# Interface changes in a minibinder designed against LSm5

The target is U6 snRNA-associated Sm-like protein LSm5 from Dikarya, with the sequence: MSGQSEIIDRVPKDESAPQQPEEEVALNTILPLEVIDKSIGQNIKILLTNDKEFHGTLVGFDDYVNVVLENVQEYDSDGPKGKIIKKMLLNGGLVAMLVPSIN

The starting binder has 78 residues: MKLVMKERGGIMEIEALVEDPDDVREVEKFRDYLKNTIRHYPKGDPDYSILKLAIELLDERLETGEPIRIIMPFVIPN

Predicted structure:
Amino acid sequence: MSGQSEIIDRVPKDESAPQQPEEEVALNTILPLEVIDKSIGQNIKILLTNDKEFHGTLVGFDDYVNVVLENVQEYDSDGPKGKIIKKMLLNGGLVAMLVPSIN
Amino acid sequence: MKLVMKERGGIMEIEALVEDPDDVREVEKFRDYLKNTIRHYPKGDPDYSILKLAIELLDERLETGEPIRIIMPFVIPN
């Protein structure tokens, strides 16, 4: 019976469903850092919890998803608001959604 | 410099908008306030991290005169 104890013929259900609550974060609260990292140098759109939008180039971020944007235009319900801001710092806890590269 | 405190989503926040290149004194005061505040936080603290970024942006603003905006949580040393 030597092969029996060394070979587990049961295919354990590998958890092929990642069951991963991580997919739940796709929309509105916390984005995976890999997605944000790939957006460095790209134009992005950030939506705050207060419905303000900022469009600019992602310069960098830290482990807490505090982000720095460059050449930022604010938008509200009436369209673009204010002048272009050279650099902008946002705390990630205020961000409702970060939208990488949209045409 | 326009500096306001607002509540958003249950969090008190500071919005600092610095557009006028002649606004040197107020920007220096705000930067110095943040430099003093950050001394109360260890480097692994999230508040240290955002304070460090804010100070860097204010320093860049003082060097370049370019407009910046900072939106961050209100932090009080405890």

The site centres on the target strand running from Lys87 to Asn91. The binder's third strand pairs with it through backbone hydrogen bonds, while the binder's second helix lies against target Tyr64, Asn66, Val68 and Leu89. All structures here are predicted, and all outcomes are computed from their interfaces rather than measured.

Each mutant is compared with its parent, the best design so far. Changed residues belong to the binder, and their contact partners to the target.

## The paired strand and neighbouring helix

The first mutant has methionine in place of Ile68, valine in place of Ile70 and histidine in place of Ile71. In the parent, Ile68 touches target Lys87, Ile70 touches Leu89, and Ile71 sits against Phe54, Met88 and Leu90. Predicted affinity falls sharply, and no reliable binding arrangement emerges. Polar histidine may suit that hydrophobic patch poorly, though any of the changes could contribute.

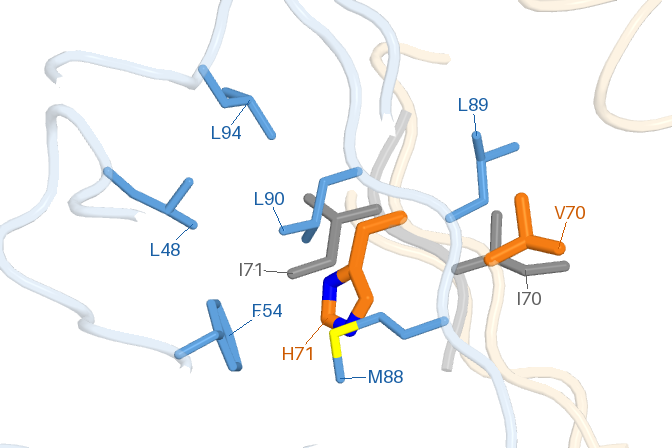
Histidine at 71 and valine at 70 near target Phe54, Leu89 and Leu90, with old side chains gray, new ones orange and target residues blue. Throughout, dashed lines are the polar contacts of just the one model drawn; the text counts only contacts that most of the models share.

The next combines asparagine in place of Ser49 with threonine in place of both Ile50 and Ile71. Ser49 hydrogen-bonds to target Asp62 and touches Tyr64, Ile50 meets Asn66 and Asn91, and Ile71 covers the hydrophobic patch. This mutant ranks far worse and cannot be placed with confidence. Two smaller, polar threonines probably bury less nonpolar surface.

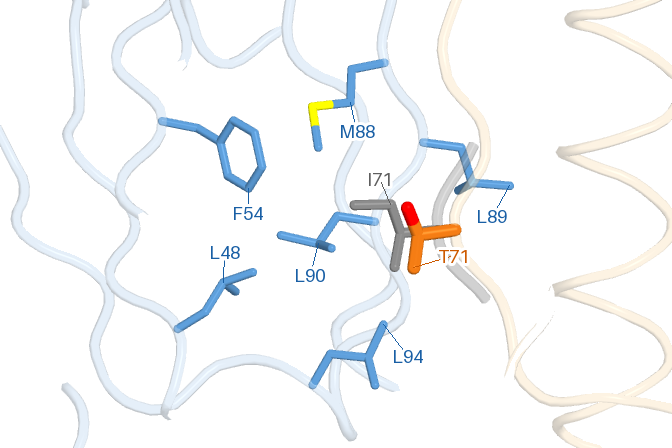
Threonine at 71 beside target Phe54, Met88 and Leu90.

Histidine in place of Ser49, the partner of target Asp62, comes with aspartate in place of Arg69, which rests on Phe54 and Met88 and forms a salt bridge with Glu74. Predicted affinity is much lower, and the new contacts are uncertain. Aspartate could turn the attraction to Glu74 into repulsion.

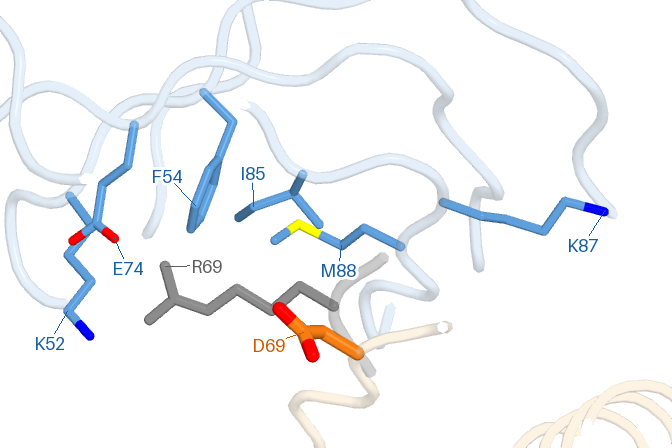
Aspartate at 69 among target Lys52, Phe54 and Glu74.

On the helix, asparagine goes in place of Leu53 and tryptophan in place of Leu57. Both leucines touch target Leu89, and Leu57 also reaches Val68, Lys87 and Met88. The mutant ranks far worse, with no dependable model of the complex. Asparagine may be too polar for this surface, or tryptophan too bulky.

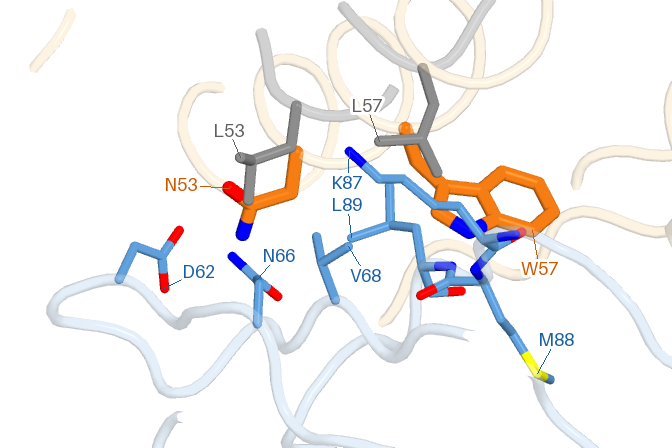
Asparagine at 53 and tryptophan at 57, overlaid on the parent's pose near target Val68 and Leu89.

Valine in place of Ile68 and lysine in place of Ile70 alter the strand residues that touch target Lys87 and Leu89, respectively. Predicted affinity falls steeply, and the binder's position is unresolved. A charge beside hydrophobic Leu89 is a plausible cost.

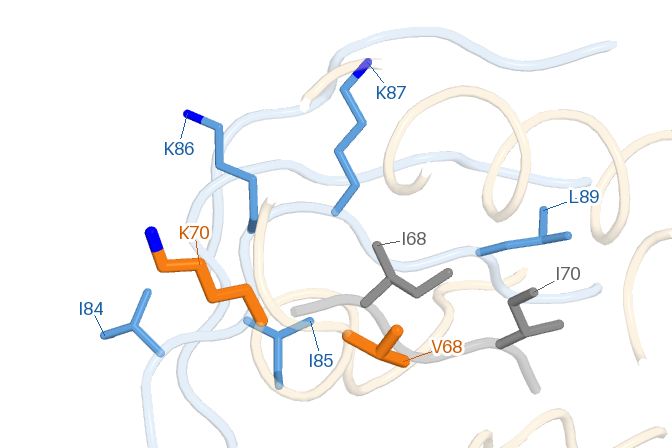
Valine at 68 and lysine at 70, overlaid on the parent's pose near target Lys87 and Leu89.

Further along the strand, valine goes in place of Ile71, on the target's Phe54 patch, and isoleucine in place of Pro73, against Asn91. The result ranks far worse and lacks a convincing fit. Both new residues are hydrophobic, so shape may matter: valine, for instance, has less reach than isoleucine.

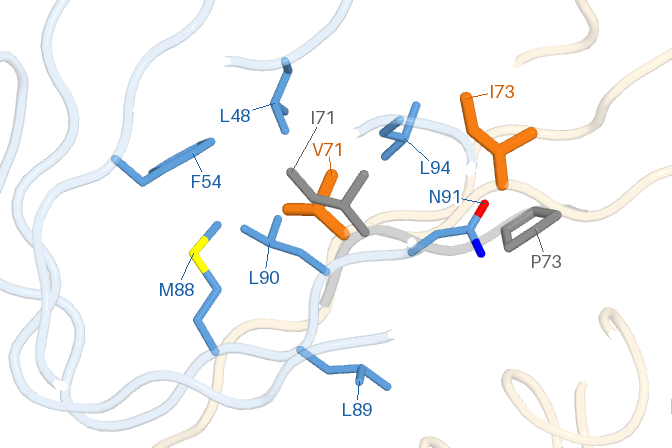
Valine at 71 and isoleucine at 73 near target Phe54, Leu90 and Asn91.

A helix mutant carries glutamate in place of Pro46, lysine in place of Ser49 and phenylalanine in place of Ala54. Pro46 and Ser49 lie against target Tyr64, while Ala54 only grazes Leu89. Predicted affinity is far lower, and no contacts can be trusted. The larger side chains may keep the helix from seating.

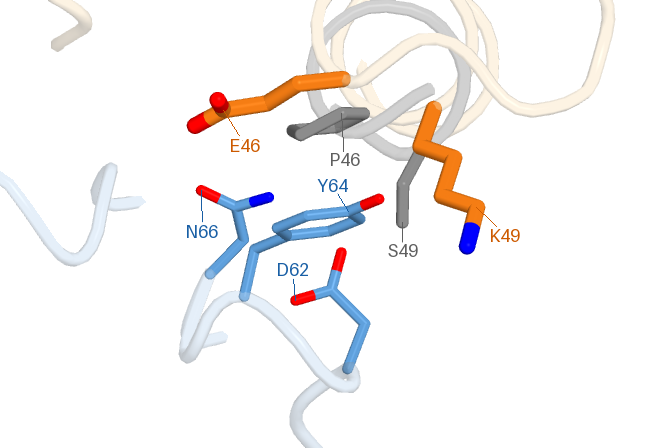
Glutamate at 46 and lysine at 49 beside target Asp62, Tyr64 and Asn66.

Alanine in place of Arg8 accompanies lysine in place of Glu15 and arginine in place of Ile71. Arg8, on the first strand, touches target Asn50; Glu15, on the second, brushes Lys52; and Ile71 contacts the Phe54 patch. The mutant ranks much worse, with its placement in doubt. Arginine on a nonpolar surface and lysine near Lys52 could both be unfavorable.

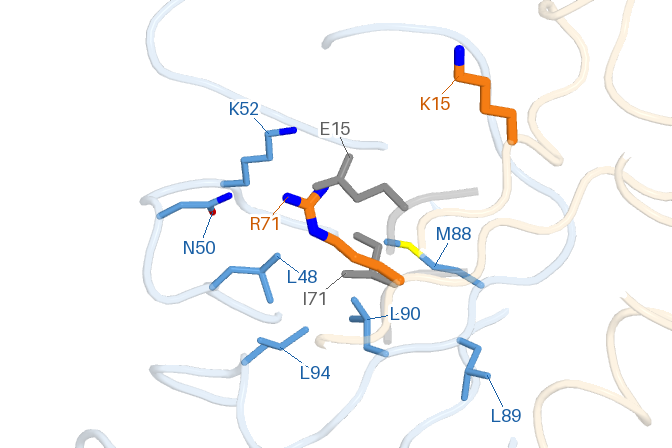
Arginine at 71 and lysine at 15, overlaid on the parent's pose near target Lys52, Met88 and Leu90.

Another mutant has phenylalanine in place of loop residue Glu19 and tyrosine in place of both Ala54 and Ile71. Glu19 scarcely reaches target Lys83 and Ile85, and Ala54 skims Leu89, whereas Ile71 lies against the Phe54 patch. Predicted affinity falls greatly, leaving no credible bound arrangement. The aromatic rings may crowd the interface.

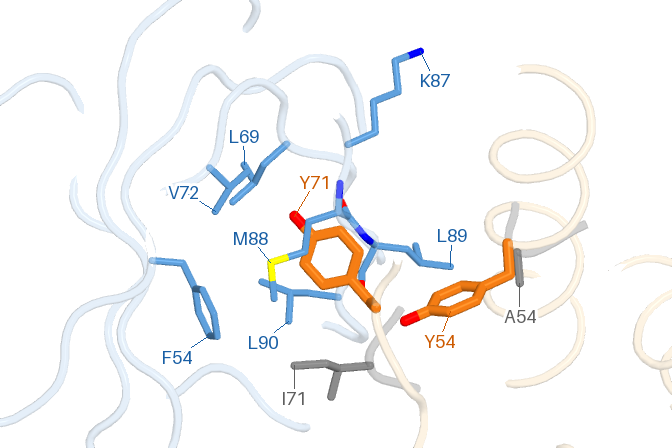
Tyrosines at 54 and 71, overlaid on the parent's pose near target Phe54, Met88 and Leu89.

Valine goes in place of both Ile50, which touches target Asn66 and Asn91, and Arg69, the partner of Glu74. This mutant ranks far worse, and its contacts cannot be assigned. Like aspartate, valine at 69 cannot supply the salt bridge, which may contribute to both results.

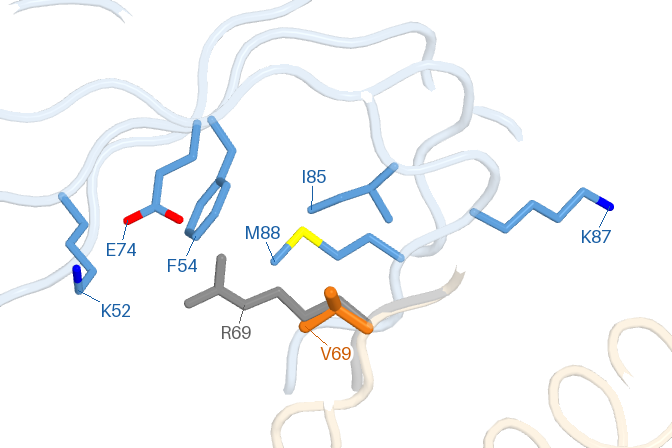
Valine at 69 among target Phe54, Glu74 and Met88.

Glycine in place of Arg8, the neighbour of target Asn50, is paired with phenylalanine in place of Leu57, which contacts Val68, Lys87, Met88 and Leu89. Predicted affinity rises, and this mutant becomes the parent. Phe57 keeps the same partners, while Gly8 has no steady contact. Binder Leu53 gains target Asn66, and binder Lys6 no longer sits close to the like-charged Lys52, but Ser49 loses its bond to target Asp62 and Ile50 loses target Asn91. The ring may fill its site more fully, although neither change is tested alone.

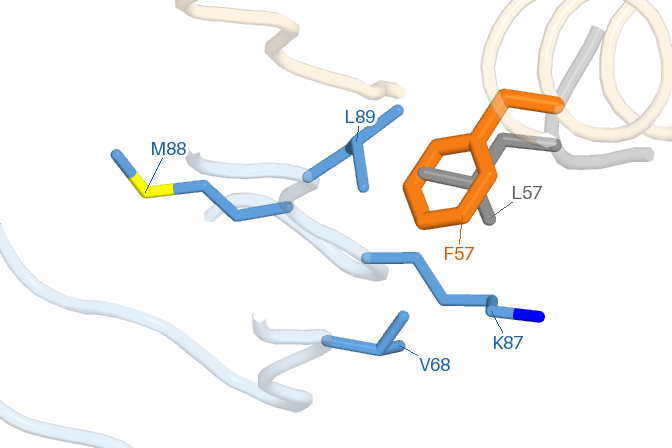
Phenylalanine at 57 against target Val68, Lys87, Met88 and Leu89.

## Around target Asn91

Arginine goes in place of both Lys2 and Lys6, first-strand residues with no lasting target contact, and glutamine in place of Pro73, which touches Asn91. The mutant ranks better, and all three changes are carried forward. Gln73 lies against target Leu94, binder Ile50 regains Asn91, and neither arginine engages the target steadily. Removing proline frees a backbone NH and may ease strand pairing, but its share of the gain is unknown.

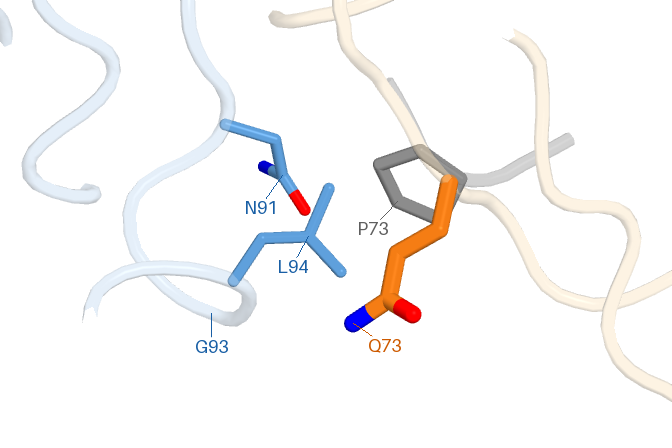
Glutamine at 73 beside target Asn91, Gly93 and Leu94.

Next come valine in place of Ile50 and lysine in place of Leu53. Both parent residues touch target Asn66 and Leu89, and Ile50 also meets Asn91. Predicted affinity is much lower. Val50 loses Leu89, Lys53 loses Asn66, and the backbone hydrogen bond from binder Gly44 to target Tyr64 disappears. A shorter side chain and a new charge probably loosen the helix's hydrophobic packing.

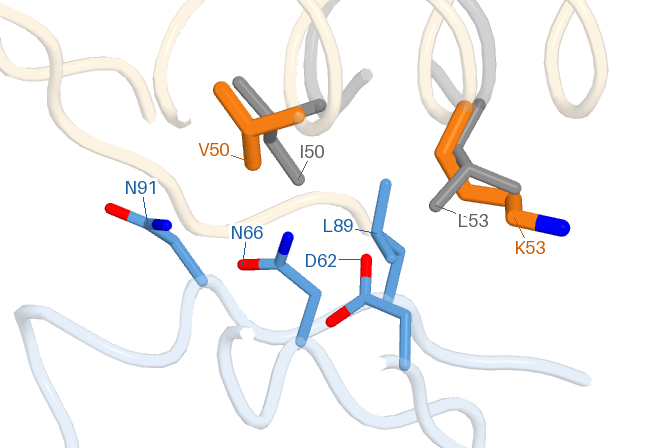
Valine at 50 and lysine at 53 near target Asn66, Leu89 and Asn91.

## Around target Lys52 and Lys86

Arginine in place of Gly8, which has no steady partner, restores the starting residue. It comes with aspartate in place of Glu15, which in this parent forms a salt bridge with target Lys52. Predicted affinity is higher, and both changes pass to the new parent. Arg8 makes no persistent contact, Asp15 hardly reaches Lys52, and binder Arg69 loses target Met88. These contacts do not explain the gain.

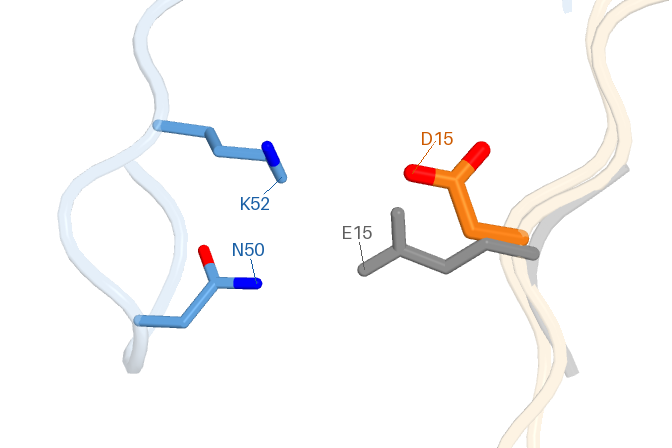
Aspartate at 15 near target Asn50 and Lys52.

Leucine in place of Phe57, which touches target Val68 and Lys87 through Leu89, accompanies aspartate in place of Glu66, a loop residue against Lys86. Predicted affinity is about the same, and the parent is retained. Asp66 keeps Lys86, while Leu57 touches only Lys87. The ring's wider contacts therefore seem dispensable here, unless Asp66 compensates.

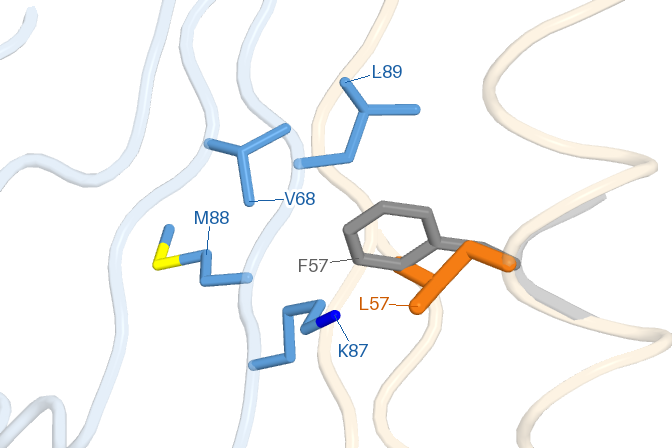
Leucine at 57 with target Val68, Lys87, Met88 and Leu89.

Glutamine in place of Asp15 is combined with leucine in place of Phe57 and arginine in place of Pro67. Asp15 grazes target Lys52, Phe57 spans Val68 and the target strand, and loop residue Pro67 rests on Ile85 and Lys86. The mutant ranks far worse. Gln15 has no steady partner, Leu57 touches only Leu89, and Arg67 shifts to Lys83 while keeping its backbone bonds. Binder Leu17 and Leu53 lose target Ile85 and Asn66, respectively, although binder Glu60 and Arg69 gain packing. Since leucine at 57 is tolerated in the preceding mutant, losing proline's rigidity is a plausible but unproven cause.

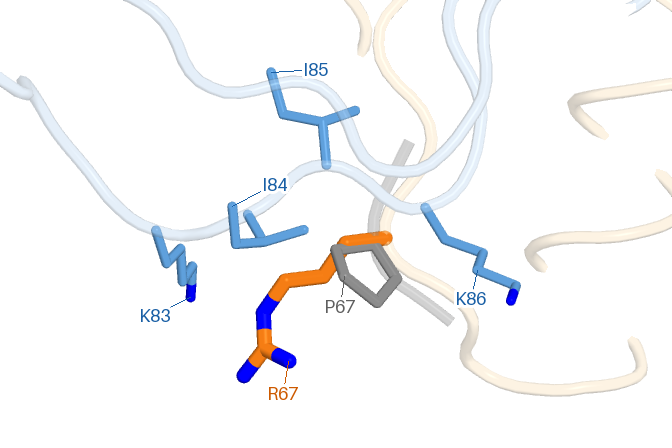
Arginine at 67 beside target Lys83, Ile85 and Lys86.

## The whole interface

The best design ranks far better than the start and has a confidently predicted interface. It carries arginine in place of Lys2 and Lys6, aspartate in place of Glu15, phenylalanine in place of Leu57 and glutamine in place of Pro73.

Its sequence is: MRLVMRERGGIMEIDALVEDPDDVREVEKFRDYLKNTIRHYPKGDPDYSILKLAIEFLDERLETGEPIRIIMQFVIPN

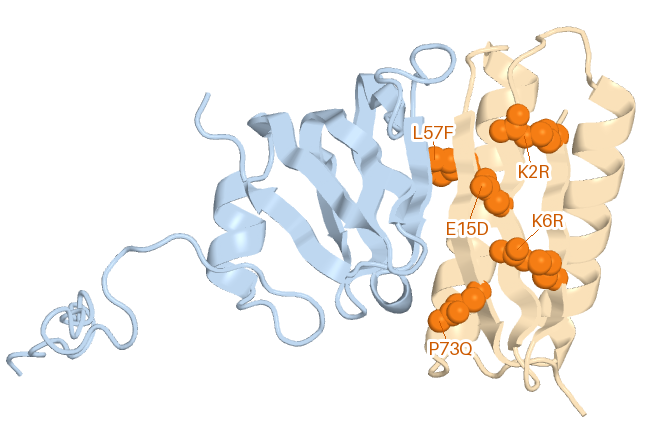
The final complex, with the target pale blue, the binder pale orange and side chains that differ from the start as orange spheres.

Because every mutant combines changes, preferences at single positions are inferences. The predictions favor a binder whose residues 67 to 73 pair with the target backbone from Lys86 to Asn91. Along that stretch, they favor proline at 67, arginine at 69 for target Glu74, isoleucines at 68 and 70, and isoleucine at 71 against target Leu48, Phe54, Met88 and Leu90. Glutamine fits at 73, where the final model shows a backbone hydrogen bond to target Asn91 and contact with Leu94.

On the helix, the predictions favor hydrophobic cover for target Leu89 from Ile50, Leu53 and phenylalanine or leucine at 57. Small residues remain at 46, 49 and 54, and Glu60 keeps its salt bridge with target Lys87. The changes to avoid, on this evidence, are polar or charged residues at 50, 53, 70 and 71, shorter side chains at 50 and 71, loss of Arg69, aromatic rings at 54 and 71, and tryptophan at 57.